Mutating a helical minibinder against a DUF306 protein

The starting design was a helical minibinder of 65 residues with no reliably predicted way of sitting on its target, a DUF306 domain-containing protein from Terasakiella. All structures and effects on binding described here were computed, so they are plausible guesses rather than measurements.

The target sequence: MKFRFSFLVGACFTLIACDGPTAAENQTVNPWVKAAQNGVEFRGIGNEPPWIVELSAGKMVLLTGYDKNRTEQPYVVNGLSYYTQDYTITKGLGPCHDSMSGEEFKFSVTIQSEHETLKGCGRDLR

The starting binder: QERSREARSRAEAAIEALDLILRAHVKSPEERRREKRRFREALKGLSASAIWKLRRAYVARYFPQ

Folding the sequences together gives this model.
């Protein structure tokens, strides 16, 4: 040991760095995994225009306007249809292929409102 | 004709939504039937957009703020 000072405390620095957030950062690049970690049970997406819907226990979150508009509403469910104050969300039979990525999803998704009908794909996150 | 068909489709969807919401929040079958009848009468002659606005107004009391 060339350095006889209390620099052996450096093991504490390496332990902290090894246990750091690096693994957590890899998880944050996958929004589907992050949604599941946050308690989302179903996630749907669409591309014309872009939108995201997330269904948690009793709650719908809808992102529109390139994520500038966020709407949260409670829902009542019957089968594959979810009813909120302003929306009806229907999961349809798949397979559904995302128009941008080509990724295959188990469900098609239709979101009806006063102003528009949004279409896309989605899957259960459990 | 296309707008009339769309209005009928939206009316049917709105009645179904109200029925399911009433079943979740109202125990009395008689009260649920009365509310559905009132809603069906209110839907007569409405455009597809007006039907959706009426749906929103009717279901609002059953969703927390």
């Amino acid at each position: 040991m060339k350095f006889r000072f209390s620099f052996l405390v450096g093991a504490c620095f390496t332990l902290i760095a090894c246990d750091g957030p690096t693994a957590a950062e890899n998880q944050t690049v996958n929004p589907w995994v992050k949604a599941a970690q946050n308690g989302v049970e179903f996630r749907g997406i669409g591309n014309e225009p872009p939108w995201i819907v997330e269904l948690s226990a009793g709650k719908m979150v809808l992102l529109t306007g390139y994520d500038k508009n966020r709407t949260e509403q409670p829902y009542v469910v019957n089968g594959l249809s979810y009813y909120t104050q302003d929306y009806t969300i229907t999961k349809g039979l798949g397979p559904c292929h995302d128009s941008m990525s080509g990724e295959e999803f188990k469900f098609s998704v239709t979101i009806q409102s006063e102003h528009e009908t949004l279409k896309g794909c989605g899957r259960d996150l459990r | 004709q296309e707008r009339s068909r769309e209005a009928r489709s939206r009316a049917e969807a709105a009645i179904e939504a109200l029925d399911l919401i009433l079943r979740a929040h109202v125990k009395s079958p008689e009260e649920r039937r009365r509310e559905k009848r009132r809603f069906r009468e209110a839907l007569k002659g409405l455009s597809a957009s007006a039907i959706w606005k009426l749906r929103r107004a009717y279901v609002a009391r059953y969703f927390p703020q």

Each mutant was made from the current lead, meaning the best binder design so far, and was compared with it. A mutation was carried forward only if it improved the prediction. At the outset, the current lead was the starting design.

The p.Arg55Thr mutation, in helix 3, compromised predicted affinity for the target. It exchanged a long, positively charged hydrogen-bond donor for a short, branched side chain. Neither version could be placed reliably on the target, so the loss of reach or charge was only a possible explanation.

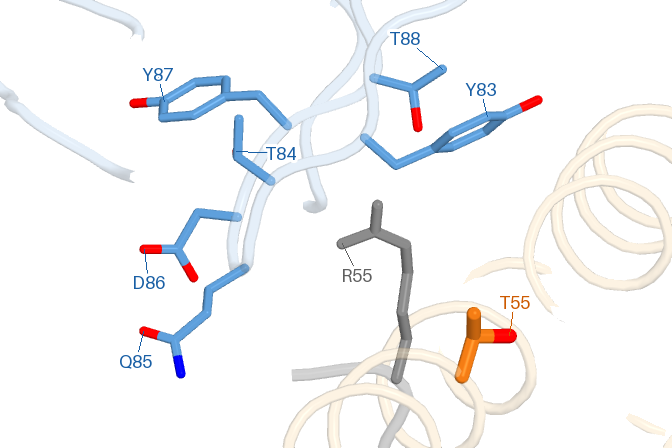
The p.Arg55Thr site, with the old side chain in gray, the new one in orange and target residues Tyr83 to Thr88 in blue. Each close-up shows one of several predicted models, with close polar atoms joined by dashes; the text follows the consensus of the predictions, so the two can differ.

Versus the current lead, p.Phe63Asp was predicted to bind worse. In the loop near the binder's C-terminus, an aromatic ring became a small acid that is costly to bury. This may have removed a useful packing surface, although no dependable pose showed it.

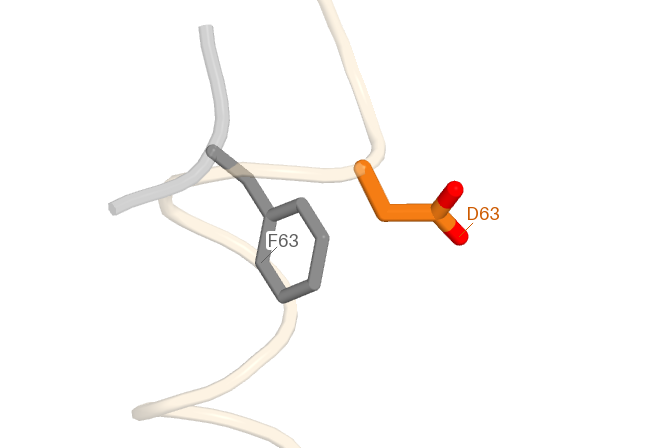
The p.Phe63Asp site, with the old binder laid onto the new pose and no target residue near enough to draw.

Had the binder taken on p.Lys53Tyr, the expected result would have been a loss of binding. A flexible, positive side chain on helix 3 gave way to a neutral ring. The charge may have mattered, but the placement stayed too uncertain to identify a partner for either residue.

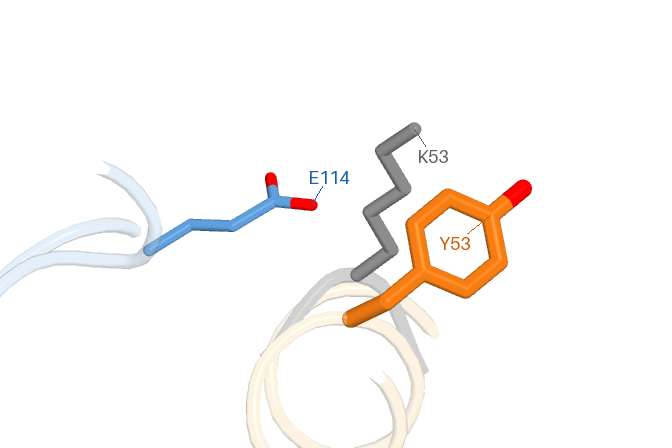
The p.Lys53Tyr mutation beside target Glu114.

The p.Glu16Met + p.Ile21Val mutant was built from the current lead and was modelled as neither stronger nor weaker. It did adopt a definite pose, with both helix 1 positions on target strands: binder Met16 lay against target Tyr83, and binder Val21 against target Val76. These nonpolar contacts were chemically reasonable, yet they brought no overall gain, and the pair was not kept.

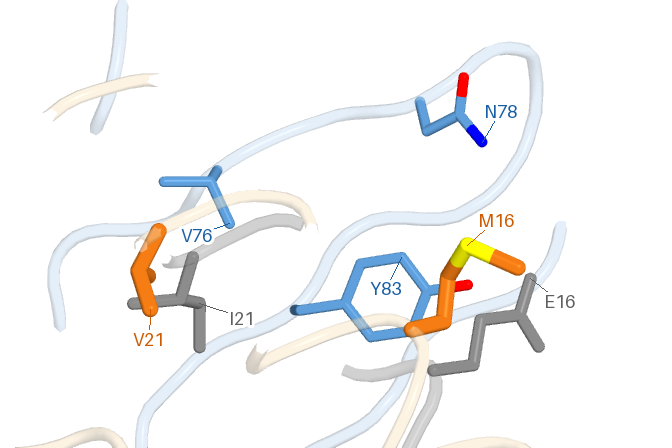
The p.Glu16Met + p.Ile21Val mutations with target Val76, Asn78 and Tyr83.

As for p.Trp52Ser + p.Lys53Tyr, the pair weakened predicted affinity. Helix 3 lost a large ring and the neighbouring positive charge, and no clear pose emerged. Because p.Lys53Tyr had been unfavorable alone, this result could not establish a cost for the serine.

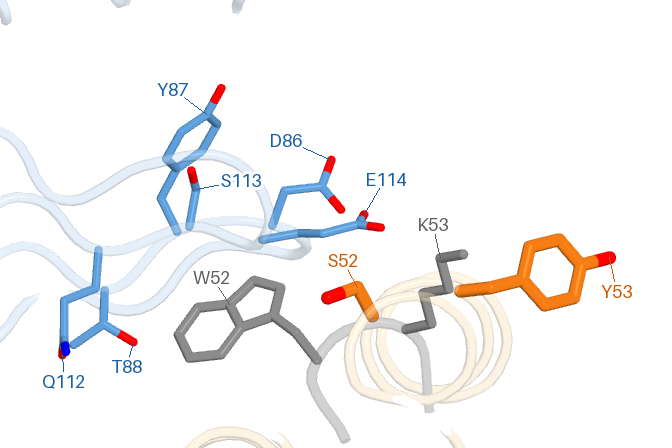
The p.Trp52Ser + p.Lys53Tyr mutations with target Asp86 to Thr88 and Gln112 to Glu114.

The p.Arg55Glu mutation lowered computed affinity for the target. It reversed a charge on helix 3 and left the placement unresolved. Since neutral threonine had also fared worse, the simplest inference was that losing arginine mattered, whatever the acid added.

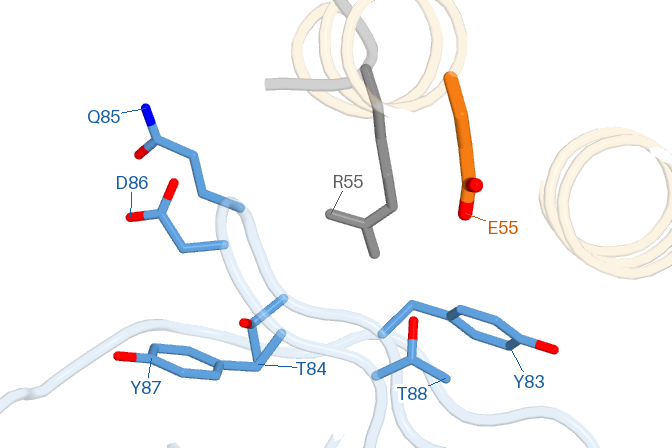
The p.Arg55Glu mutation with target residues Tyr83 to Thr88.

Compared with the current lead, p.Trp52Glu bound worse in the prediction. This time the helix 3 tryptophan was changed alone. Without trustworthy contacts, the removal of its broad ring could not be separated from the arrival of a negative charge.

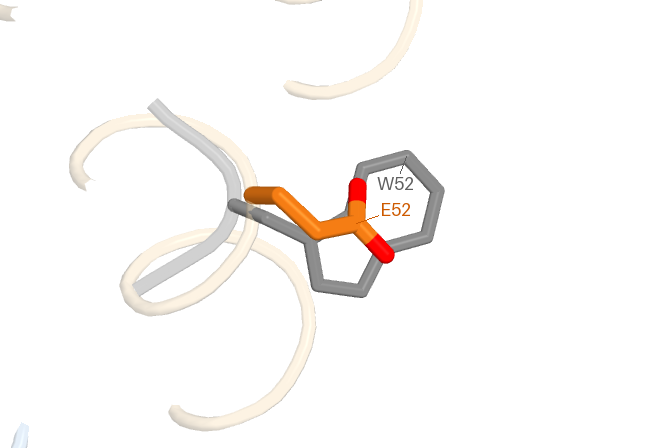
The p.Trp52Glu site, with the old binder overlaid on the new pose and no target residue within drawing range.

Adopting p.Trp52Leu would have meant a predicted loss of binding. The pose again remained uncertain, but the chemistry was informative. Leucine is nonpolar and comfortable in a helix, so the position seemed to need something more, perhaps the size or flat face of tryptophan.

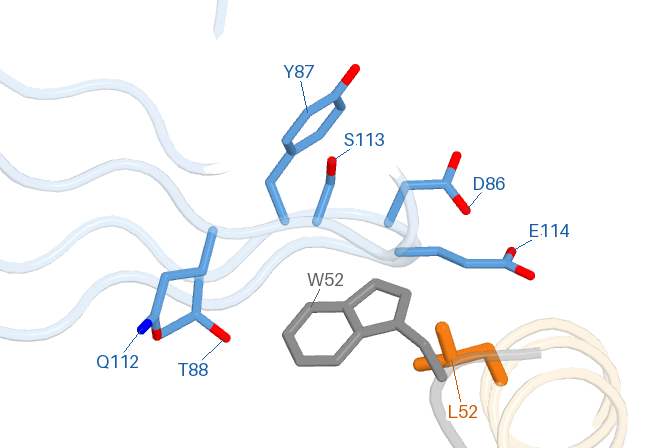
The p.Trp52Leu mutation with target Asp86 to Thr88 and Gln112 to Glu114.

The p.Val59Arg mutant, made from the current lead, was computed to be the weaker binder. A compact nonpolar residue on helix 3 became long and charged. No reliable contacts explained the drop, though it suggested that extra positive charge on this helix was not automatically useful.

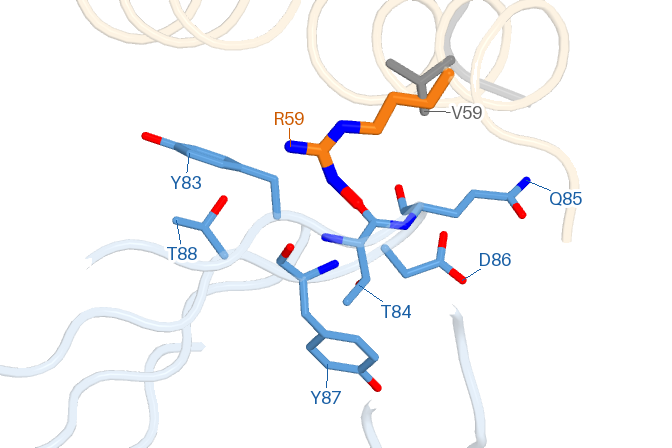
The p.Val59Arg mutation with target residues Tyr83 to Thr88.

In the case of p.Glu16Trp + p.Lys53Pro, predicted affinity stayed about as it was. Helix 1 gained a bulky ring, while helix 3 gained a proline, which often disturbs helices. With no settled pose, the tolerance went unexplained, and neither mutation was retained.

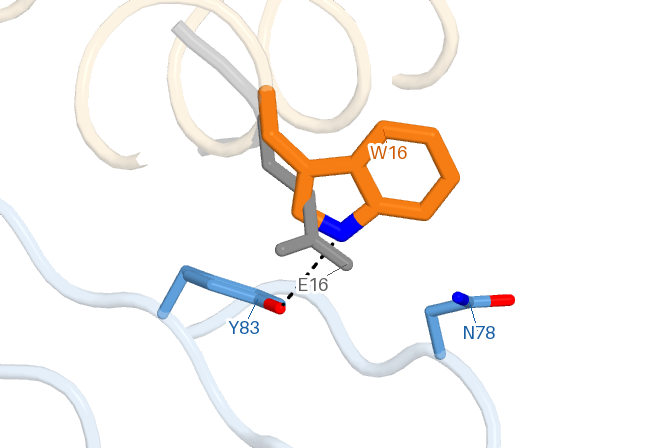
The p.Glu16Trp mutation with target Asn78 and Tyr83.

The p.Arg55Tyr mutation reduced modelled affinity for the target. Tyrosine is large and can donate a hydrogen bond, but like threonine and glutamate it failed to stand in for arginine. Although the contacts were unresolved, this pointed toward a role for arginine's charged tip, which can donate in several directions.

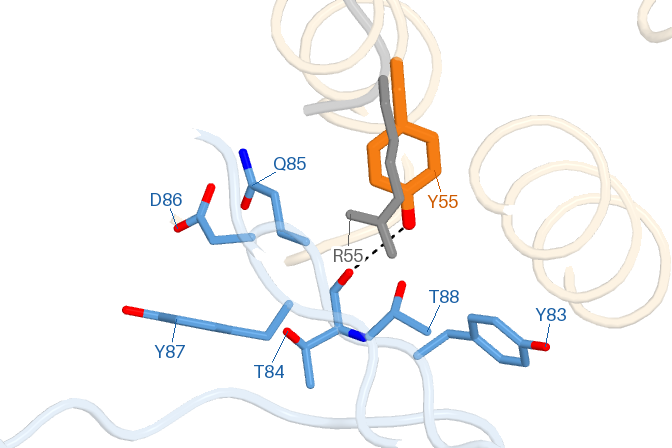
The p.Arg55Tyr mutation with target residues Tyr83 to Thr88.

Against the current lead, p.Ala24Glu + p.Trp52Ala was expected to bind worse. The pair put an acid on helix 1 and cut the helix 3 ring back to a methyl group, without yielding a dependable pose. The result agreed with the other Trp52 replacements, but neither mutation's share could be isolated.

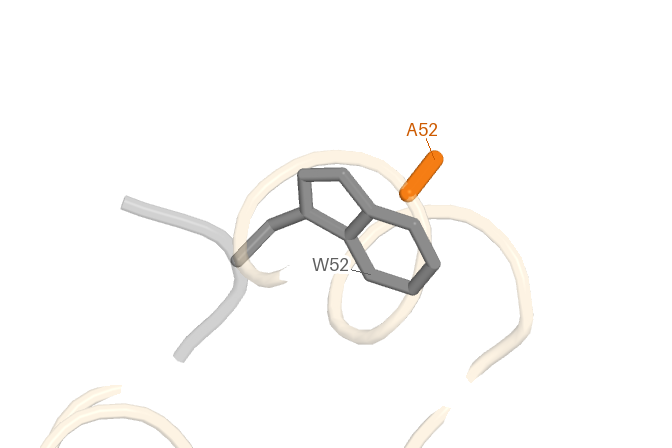
The p.Trp52Ala site, with the old binder superposed on the new pose and no target residue close enough to show.

Taking on p.Lys53Asn + p.Arg56His would have cost the binder predicted affinity. Both changes replaced long, positive side chains on helix 3 with shorter, largely neutral ones. Weaker attraction to acidic target residues was a plausible cause, though the placement was too doubtful to confirm it.

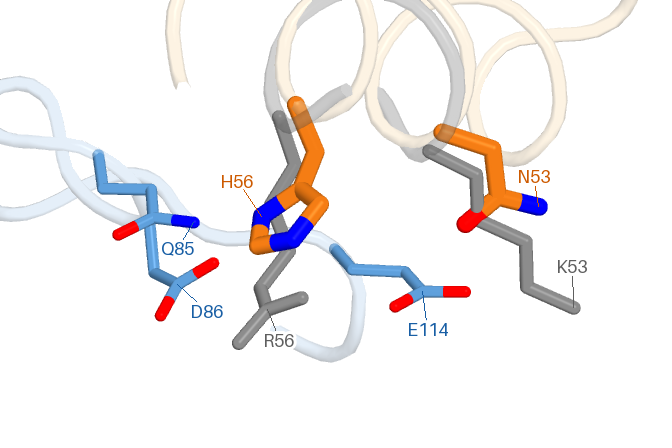
The p.Lys53Asn + p.Arg56His mutations with target Gln85, Asp86 and Glu114.

The p.Ser49Glu + p.Arg55Tyr mutant was derived from the current lead and was the weaker binder by prediction. It too lacked a clear pose. The added acid on helix 3 did not rescue the arginine replacement, and its own effect remained unknown.

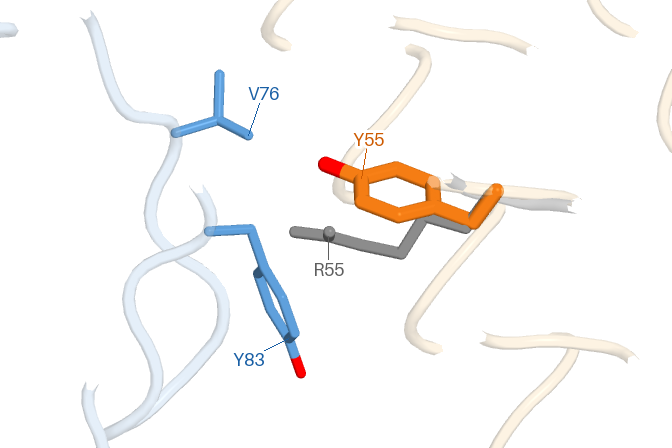
The p.Arg55Tyr site with target Val76 and Tyr83, the old binder laid onto the new pose.

On its own, p.Glu16Met left computed affinity essentially unchanged. Binder Met16 again rested on target Tyr83, showing that methionine could produce a defined pose without p.Ile21Val. A better-defined pose was still not enough to displace the starting design.

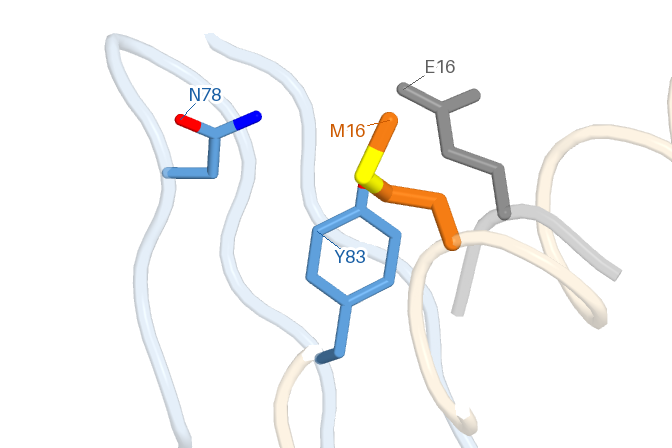
The p.Glu16Met mutation with target Asn78 and Tyr83.

The p.Ala13Asn + p.Leu20Ala mutations greatly boosted predicted affinity for the target. The binder now had a clear placement, in which Ala20 of helix 1 sat against target Tyr83 and binder Asn13 just grazed target Gln112. Trimming leucine to alanine may have let the helix approach the tyrosine ring, while asparagine offered a polar group to a polar neighbour. Neither change was tested alone, so the credit belonged to the pair. This mutant became the current lead.

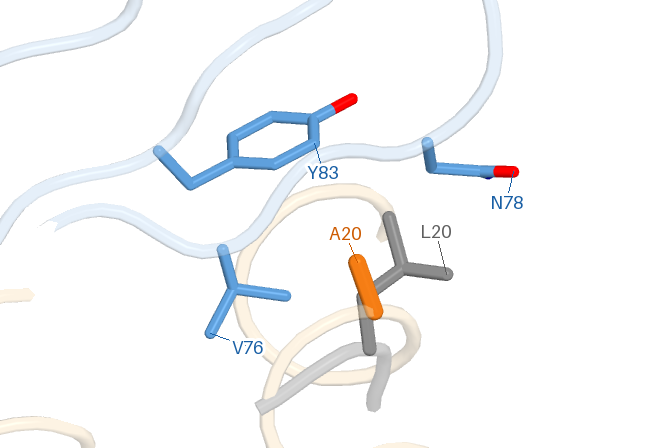
The p.Leu20Ala mutation with target Val76, Asn78 and Tyr83.

Versus this new lead, p.Glu16Gly was predicted to bind about equally well. Glutamate and glycine each only brushed target Tyr83, but contacts shifted elsewhere. Binder Arg10 gained packing against target Glu114, and binder Asn13 formed hydrogen bonds to target Thr88 and Gln112. Meanwhile, binder Ala24, Trp52 and Phe63 lost their packing against target Val76, Gln112 and Thr84, respectively. The gains and losses may have cancelled, and the mutation was set aside.

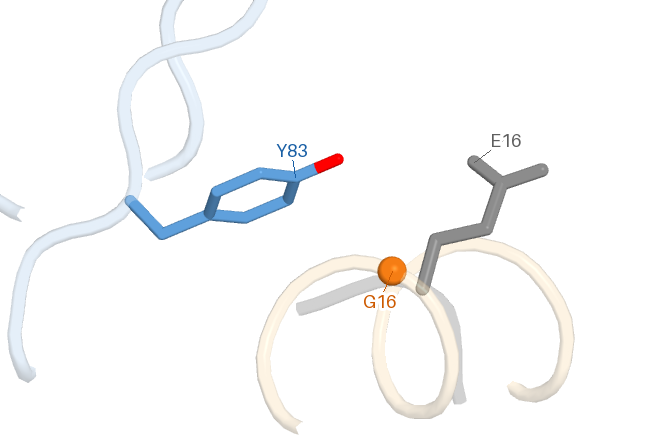
The p.Glu16Gly mutation beside target Tyr83.

When the binder took on p.Arg10Leu, the result was an improvement in predicted binding. Arg10, on helix 1, had made only glancing contact with target Ser113 and Glu114, and Leu10 made no consistent target contact. Binder Arg55 also lost its hydrogen bond to the backbone of target Gln85. The contacts therefore did not explain the gain, which might have arisen within the binder itself. The mutation was carried forward into the current lead.

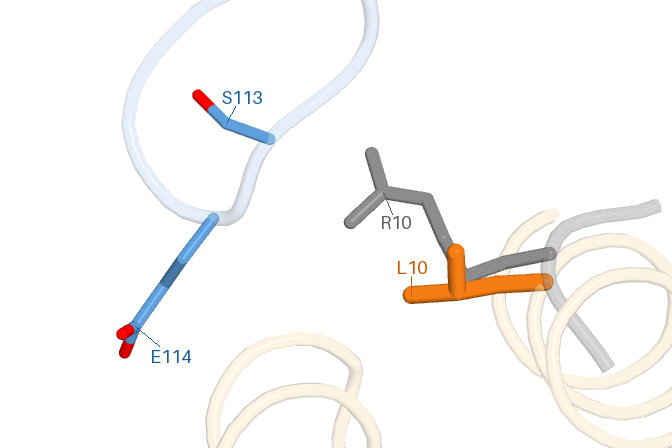
The p.Arg10Leu mutation with target Ser113 and Glu114.

The p.Glu6Arg + p.Ile21Ala mutant was built from that lead and was computed to be neither stronger nor weaker. On helix 1, position 6 had no lasting target contact with either charge, while Ala21 only skimmed target Val76, where Ile21 had packed. Binder Asn13 gained packing and a hydrogen bond with target Thr88, and binder Glu16 settled against target Tyr83. These additions may have offset the smaller side chain, and the pair was not adopted.

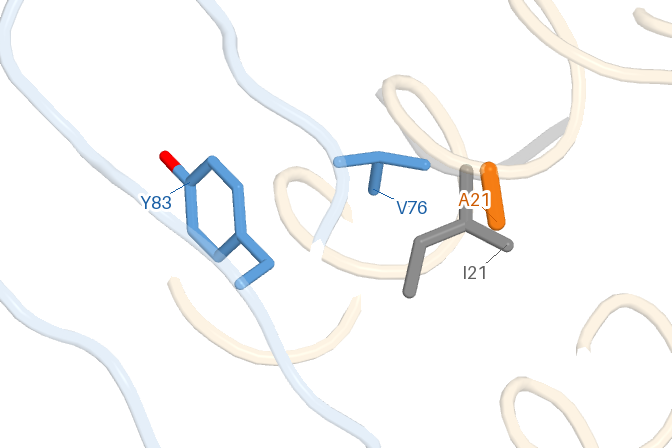
The p.Ile21Ala mutation with target Val76 and Tyr83.

The best design overall carried p.Arg10Leu + p.Ala13Asn + p.Leu20Ala. It had a confidently modelled interface and was predicted to bind far better than the start.

Its sequence: QERSREARSLAENAIEALDAILRAHVKSPEERRREKRRFREALKGLSASAIWKLRRAYVARYFPQ

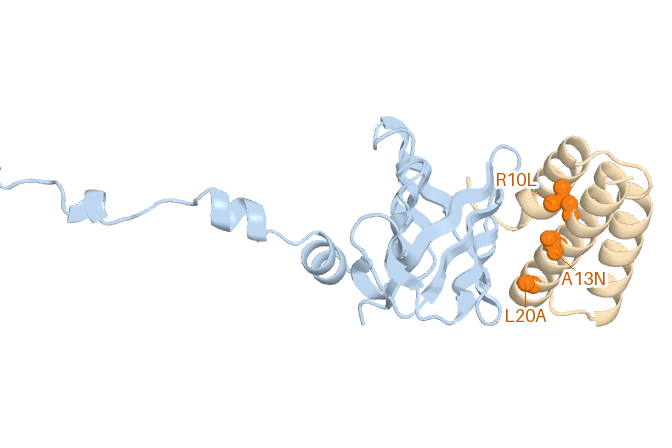
The final complex, with the target in pale blue, the binder in pale orange and side chains that differ from the start as orange spheres.

On helix 1, the predictions favored a nonpolar face made mostly of small side chains. Binder Ala17 and Ala20 lay against target Tyr83, while binder Ile21 and Ala24 covered target Val76. Alanine at position 20 was favored together with asparagine at 13, and leucine was preferred to arginine at 10. Position 16 tolerated very different residues, and position 21 accepted smaller nonpolar ones in the pairs tested.

On helix 3, the predictions favored the original residues, and the final pose suggested why. Binder Trp52 spread its ring over target Gln112, Ser113 and Glu114. Binder Arg55 hydrogen-bonded to target Thr88 and to the backbone of target Thr84 and Tyr87. Acidic target loops met complementary partners: Glu114 formed a salt bridge with binder Lys53 and a hydrogen bond with binder Ser49, while target Asp86 formed a salt bridge with binder Arg56. Binder Arg56 and Val59 also leaned on target Gln85. Beyond the helix, binder Phe63 nestled among target Pro74, Tyr75, Val76, Thr84 and Gln85, with binder Pro64 also against Pro74.

The predictions thus favored large aromatic side chains at binder positions 52 and 63, arginine at 55 and a compact nonpolar residue at 59. Positive charge at 53 and 56 also looked useful, with less certainty, since one mutant lacking Lys53 held level and Arg56 was never changed alone. The changes they most clearly discouraged were replacing Trp52 or Arg55, putting arginine at 59 and putting aspartate at 63.